# Substitutions in a minibinder against a Fournierella DUF3783 protein

The target was a DUF3783 domain-containing protein from Fournierella sp., possibly a single domain of it. Its binding site combined a glutamate-rich helix near the C terminus, a short strand with the loop following it, and part of a neighbouring helix.

Target sequence: MKARIHPAAPIALVWNFTPETSGWPALAAACKEAGLELRQVGSAEAGVNVGRLCGIPGSSDAALLLHLEPDAYPPALILYGLAEPALDRLLAALRGSGVRLPLKAVVTPTNQKWPLCELLAELTAERQALENPGS

Starting binder, 72 residues: MSREEILKNLAKLARRLIERYDEVREYVRKNDKEGLRKFLYNQVLKFFEDFFEEQLDEFVEIVIEEYKKLYQ

Structure prediction before any mutation:
């Protein structure tokens, strides 16, 4: 059966990273090359499910009511919709550019159901587990 | 970093992934080590500069061991 409903276009969500942040031109160029729509997310989106932010059909409309300042978590890049070779090229371009995005993730069937704040907290905890004790 | 510290960090990370990812629990339950290996690297670990790829096979075993401790 051919798909009747197309998935959302590839999208990159970025937290705590703005056009005034060092490295923005490199991120924007890498996303353009990969065919990703680049979208800033912030306090208004912190309680919204990741799948909803990415436009995935069927995602929950439920949202947590919370206030989350951008600096509550390091800069984060959350990627939806790239095939693995395109993702690998994107990551290589970002590494070559020196842009600083301490938190990175792809959207999975599990984490697309999480509020954005929950994904950010999880990535922070995962990074801390790998960096202990030297951090 | 000592080997003991590395193993402790990997066990901590393993417990988090087991608790948070349905995919991880399902691969362990089905005894699908190759599926687990691919998920752990491609969906999580390749984004961390401090993870050494040569540790991946050992990490797979750590995840299985930690799953057993949590769910027996």
């Amino acid at each position: 059966m051919k798909a009747r409903i197309h998935p959302a276009a590839p999208i990159a969500l970025v937290w705590n990273f703005t056009p005034e942040t060092s490295g923005w031109p490199a991120l924007a160029a890498a996303c353009k090359e990969a065919g990703l729509e680049l979208r800033q997310v912030g306090s208004a989106e912190a309680g919204v499910n990741v799948g909803r932010l990415c436009g995935i059909p069927g995602s929950s409309d439920a949202a947590l009511l919370l206030h989350l300042e951008p600096d509550a978590y390091p800069p984060a890049l959350i990627l939806y919709g790239l095939a693995e070779p395109a993702l690998d090229r994107l990551l290589a371009a970002l590494r070559g550019s020196g842009v600083r995005l301490p938190l990175k993730a792809v959207v999975t069937p599990t984490n697309q159901k999480w509020p954005l704040c929950e994904l950010l907290a999880e990535l922070t905890a995962e990074r801390q587990a790998l960096e202990n004790p030297g951090s | 970093m000592s080997r003991e510290e590395i193993l402790k960090n990997l066990a901590k990370l393993a417990r988090r992934l087991i608790e948070r990812y349905d995919e991880v629990r399902e691969y362990v339950r089905k005894n699908d080590k190759e599926g687990l290996r691919k998920f752990l690297y491609n969906q999580v670990l390749k984004f961390f500069e401090d993870f050494f790829e040569e540790q991946l096979d050992e990490f797979v075993e750590i995840v299985i061991e930690e799953y057993k401790k949590l769910y027996q």

All structures and effects on binding described here were a prediction model's estimates, presumably reasonable but not measured.

At the start, the binder's first helix lay along the acidic helix, with binder R16 and R20 forming salt bridges. Binder Y21, D22 and E23 met the loop around target T110. In the binder's third helix, K46 paired with target E84 and D88, and F47 rested against the strand. Each step modified the best design so far, called the parent.

## Step 1: D to S at position 22

Substituting S for D at position 22 left predicted affinity about the same. In the binder's second helix, D22 had made a backbone hydrogen bond to target T110, and serine also bonded to that threonine. The pose shifted, trading some packing elsewhere, and the substitution was not kept.

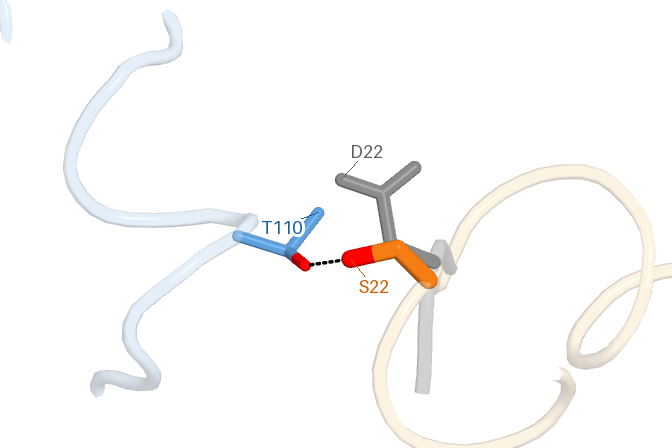
D to S at binder position 22 beside target T110, with the old side chain gray, the new one orange and the target blue. These views use one predicted model apiece and draw its polar contacts as dashes; only those that persist from model to model count as bonds in the text.

## Step 2: N to S at position 9 and Y to E at position 21

With N to S at position 9 and Y to E at position 21, the design underperformed the parent in silico. Binder N9 had only grazed the target, whereas serine bonded to the backbone of target L130. Binder E21, however, gave up the tyrosine's packing against target T110 and W114 and placed a negative charge near target E126. That was a plausible cost, although neither substitution was tested alone.

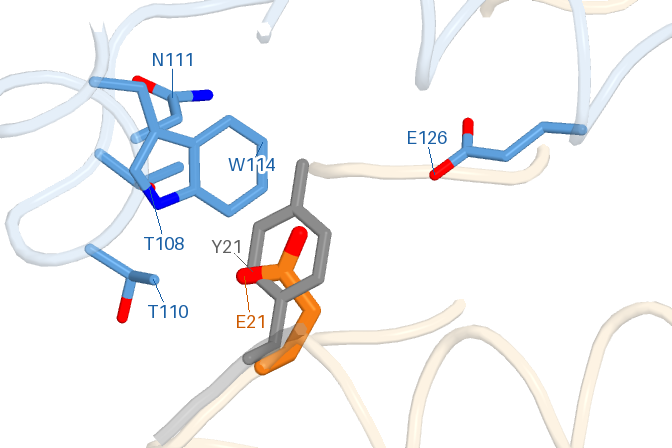
Y to E at binder position 21, with target T110, N111, W114 and E126.

## Step 3: F to P at position 47

The variant with F to P at position 47 was predicted to bind about as well as the parent, which stayed in place. The ring had covered target L91, K104, A105 and V106, while proline reached only K104. The contacts did not explain why this loss was tolerated.

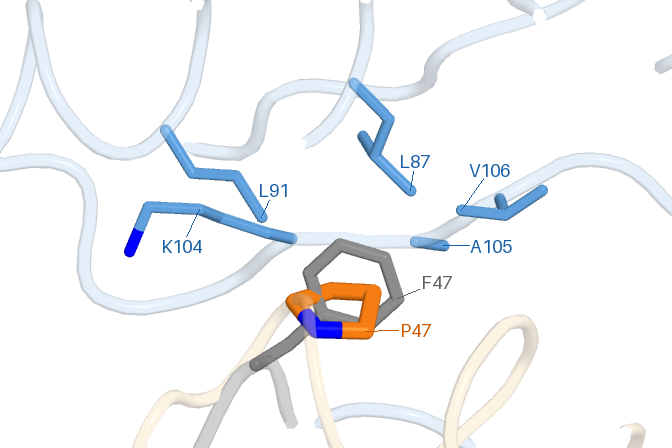
F to P at binder position 47, with target L87, L91 and K104 to V106.

## Step 4: N to R at position 9 and L to I at position 17

Predicted affinity was lower after N to R at position 9 and L to I at position 17, both in the first helix. Arginine bonded to the backbone of target L130 and lay against L130 and P133, but isoleucine lost most of leucine's contact with target E126. A beta-branched side chain may have fitted this helix less well, though the two effects could not be separated.

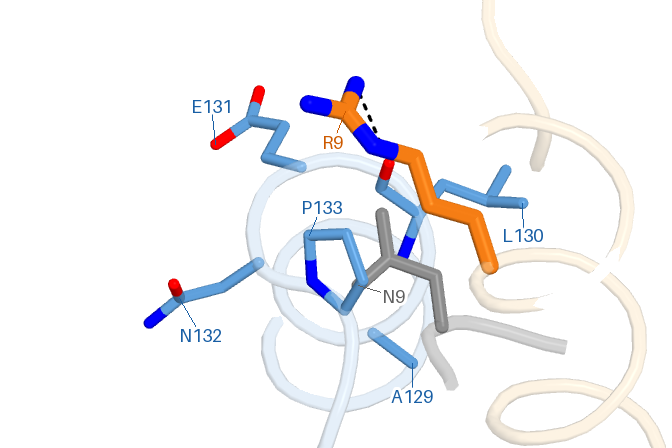
N to R at binder position 9, with target A129 to P133.

## Step 5: E to W at position 23

Changing E to W at position 23 was expected to reduce affinity sharply. Binder E23 had hydrogen-bonded to both the backbone and side chain of target T110, an arrangement that suits a carboxylate far better than a bulky indole. The variant could not be placed reliably on the target, so its contacts were unknown.

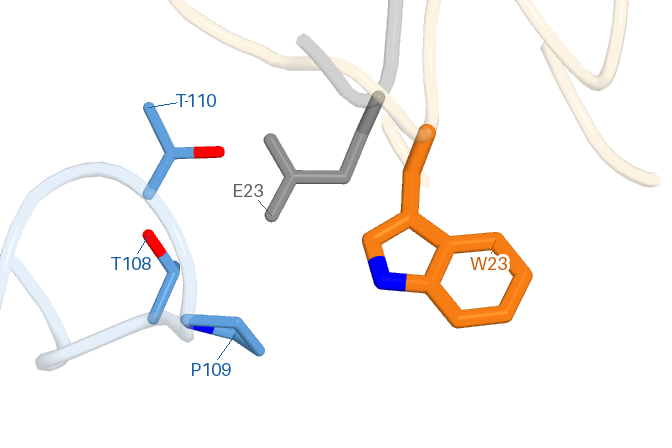
E to W at binder position 23, with target T108, P109 and T110.

## Step 6: E to A at position 23 and Q to E at position 43

Together, E to A at position 23 and Q to E at position 43 gave a far lower predicted affinity. Again no dependable binding mode emerged. Alanine could not supply the side-chain bonds to target T110, and glutamate added charge where binder Q43 had touched target V106. Losing E23 was the feature shared with step 5, but position 43 may also have contributed.

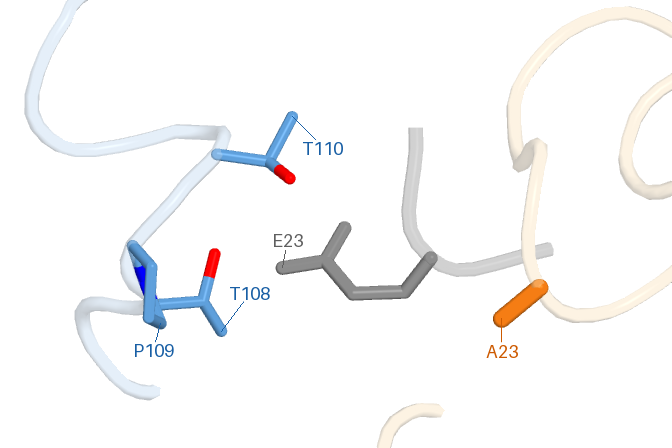
E to A at binder position 23, with target T108, P109 and T110.

## Step 7: R to Q at position 16

Replacing R with Q at position 16 made little difference in silico and was not carried forward. Arginine had formed a salt bridge with target E122 and leaned on A125, while glutamine only brushed them. The bridge may have been dispensable because binder R20 also engaged target E122.

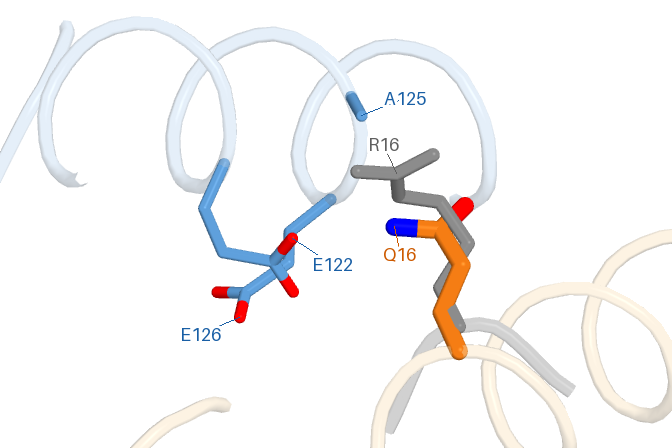
R to Q at binder position 16, with target E122, A125 and E126.

## Step 8: L to V at position 45

The design with L to V at position 45 was predicted to bind better and became the parent. Neither side chain made lasting contact with the target, but their neighbours in the third helix adjusted. Binder N42 packed against target E84, binder K46 reached target L87, and binder Q43 exchanged its packing against target V106 for a hydrogen bond to that residue's backbone. The smaller side chain perhaps let the helix settle differently.

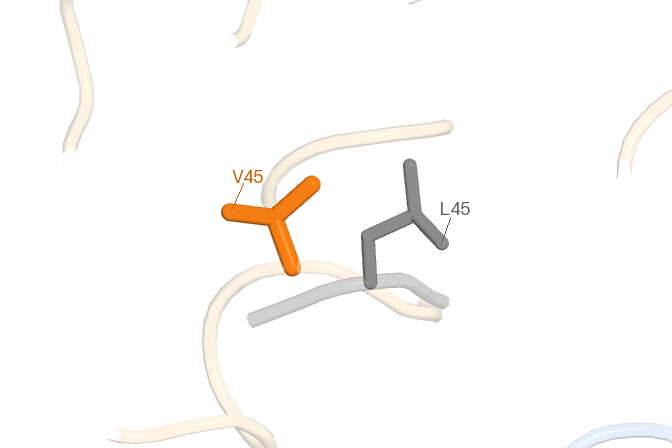
L to V at binder position 45, with no target residue near enough to draw.

## Step 9: N to K at position 42

Predicted affinity was essentially unchanged by N to K at position 42, so the parent kept asparagine. That residue had hydrogen-bonded to and packed against target E84, whereas lysine lay against target V106. One contact may have compensated for the other.

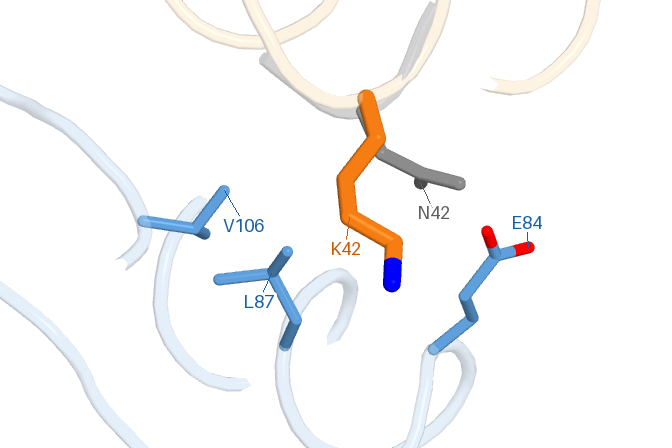
N to K at binder position 42, with target E84, L87 and V106.

## Step 10: Q to K at position 43

The substitution Q to K at position 43 was expected to enhance affinity, and it joined V45 in the new parent. Glutamine's bond to the backbone of target V106 gave way to a salt bridge with target E126. Pairing with this acidic helix apparently outweighed the loss of the packing that binder N42 and K46 had gained in step 8.

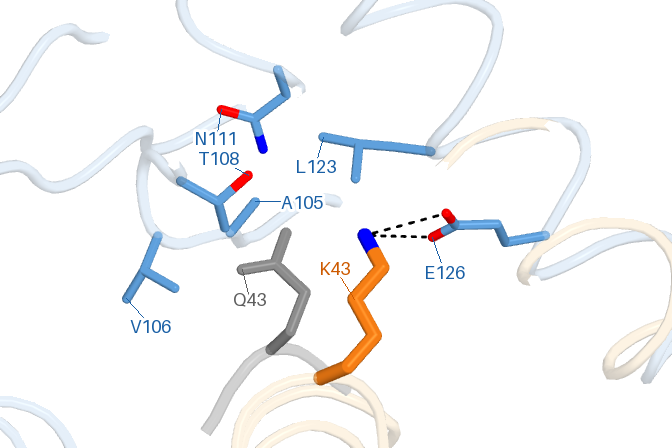
Q to K at binder position 43, with target V106, T108, N111 and E126.

## Step 11: R to H at position 20

With R to H at position 20, the design was predicted to bind far worse. Arginine had lain against target W114 while bridging to E118 and E122. Histidine, shorter and mostly neutral, kept the packing and hydrogen-bonded to E122 but formed neither salt bridge. Binder K43 also lost its bridge to target E126, and binder Y21 its bond to target N111, so the damage probably extended beyond one position.

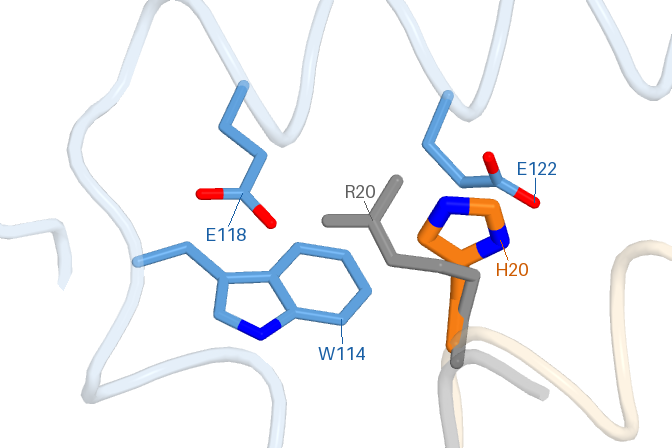
R to H at binder position 20, with target W114, E118 and E122.

## Step 12: R to H at position 20 and F to L at position 47

The combination of R to H at position 20 and F to L at position 47 underperformed badly in silico. The pose shifted, and binder H20 had no stable partner. Binder L47 retained target L91 and K104, adding a backbone hydrogen bond to the latter, but lost L87, A105 and V106. Given step 11, histidine alone could have accounted for the decline.

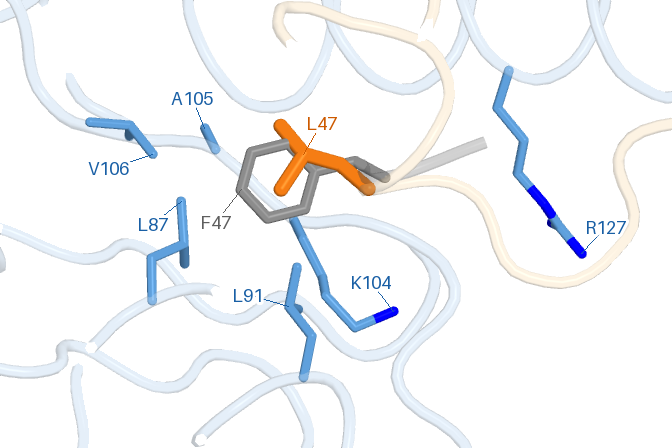
F to L at binder position 47, with target L87, L91, K104 to V106 and R127.

## Step 13: K to R at position 43

Predicted affinity fell with K to R at position 43. Both side chains formed a salt bridge with target E126, so the contacts offered no explanation. The broader guanidinium group may simply have fitted less comfortably.

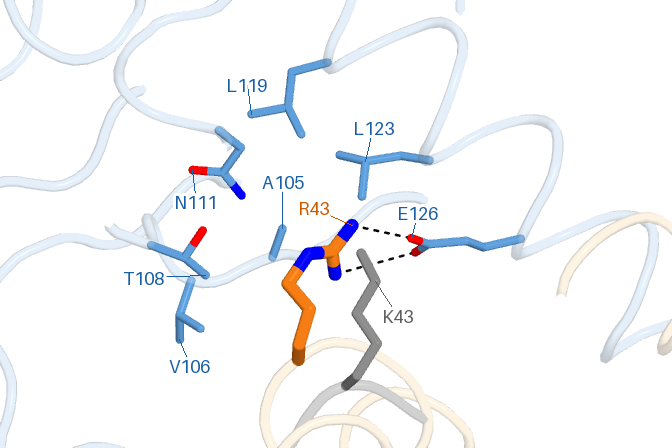
K to R at binder position 43, with target V106, L119, L123 and E126.

## Step 14: D to S at position 22 and K to R at position 43

Pairing D to S at position 22 with K to R at position 43 was expected to reduce affinity greatly. The new residues still bonded to target T110 and E126, respectively, but binder M1, F47 and F48 each lost some packing. The drop exceeded that for R43 alone, suggesting that serine, tolerated in the starting design, carried a cost here.

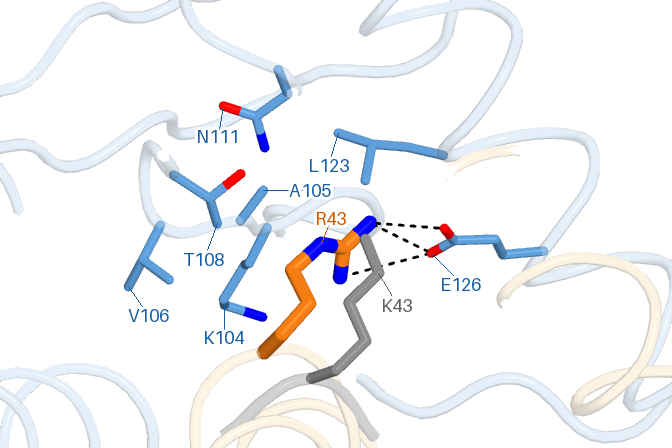
K to R at binder position 43, with target K104 to V106, L123 and E126.

## Step 15: E to D at position 49

After E to D at position 49, predicted affinity was far lower. Glutamate in this binder loop had no persistent target contact, and aspartate merely skimmed target R95. Those contacts did not account for so large an effect.

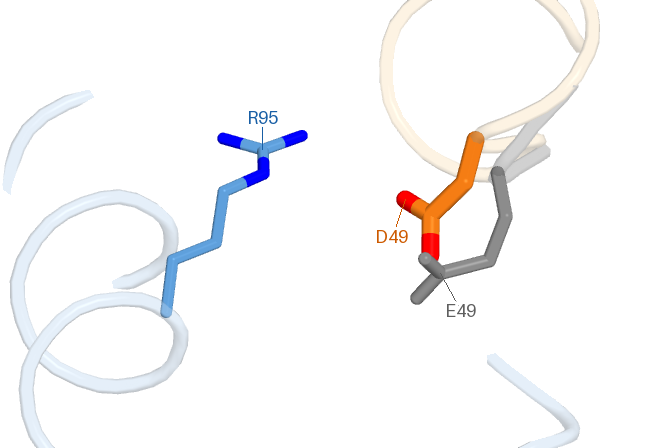
E to D at binder position 49, with target R95.

## Step 16: R to H at position 20 and K to R at position 43

The variant carrying R to H at position 20 and K to R at position 43 was predicted to bind worse. Histidine again replaced the salt bridges with a hydrogen bond to target E122. Binder R43 kept the bridge to target E126 and added packing against A105, which may explain why the decline was milder than with histidine alone.

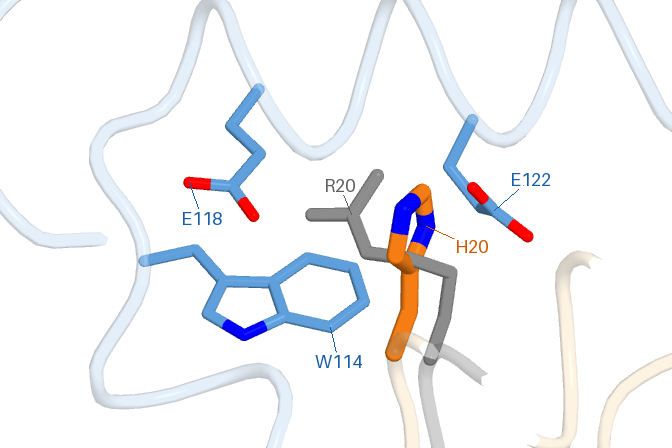
R to H at binder position 20, with target W114, E118 and E122.

## Step 17: F to L at position 47 and F to P at position 52

With F to L at position 47 and F to P at position 52, the design outperformed the parent in silico, and both substitutions were kept. Leucine held on to target L91, K104 and A105 while giving up L87 and V106. Binder position 52, in a loop, had no steady partner before or after. The contacts did not explain the gain, and neither substitution could be credited alone.

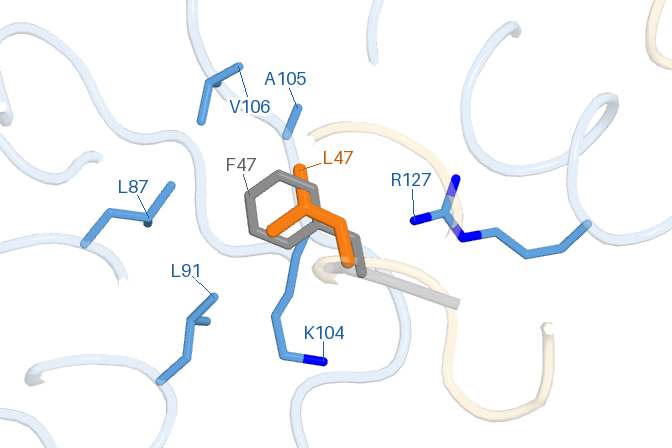
F to L at binder position 47, with target L87, L91, K104 to V106 and R127.

## The resulting design

The best design came from step 17 and carried V45, K43, L47 and P52. It was predicted to bind far better than the starting binder, with a confidently modelled interface.

Final sequence: MSREEILKNLAKLARRLIERYDEVREYVRKNDKEGLRKFLYNKVVKLFEDFPEEQLDEFVEIVIEEYKKLYQ

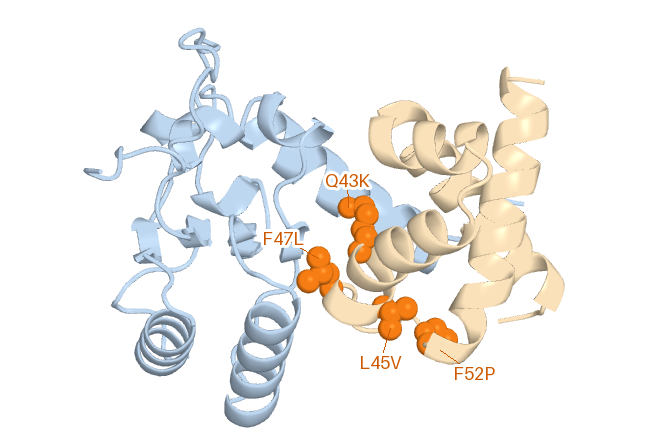
The final complex, with the target pale blue, the binder pale orange and side chains that differ from the start as orange spheres.

## What this target wants from a binder

The predictions favored long, positive side chains facing the acidic helix: arginine at binder position 20, lying against target W114 and bridging to E118 and E122, and lysine at binder position 43, paired with target E126. At the target loop, they favored binder E23 hydrogen-bonding to target T108 and T110 and, less certainly, aromatic Y21 against target W114.

Binder L13, F48 and F51 provided hydrophobic cover for target L130, although they were never varied. Binder positions 16, 42 and 47 tolerated the single substitutions tried, and position 47 did not need an aromatic ring. Residues without direct contact mattered too: the predictions preferred V45, and P52 in combination with L47.

They argued against replacing binder E23, against histidine at position 20, arginine at 43 or aspartate at 49, and probably against an acidic residue at 21. Even substitutions that preserved charge lowered predicted affinity, so side-chain length and shape appeared to matter as well.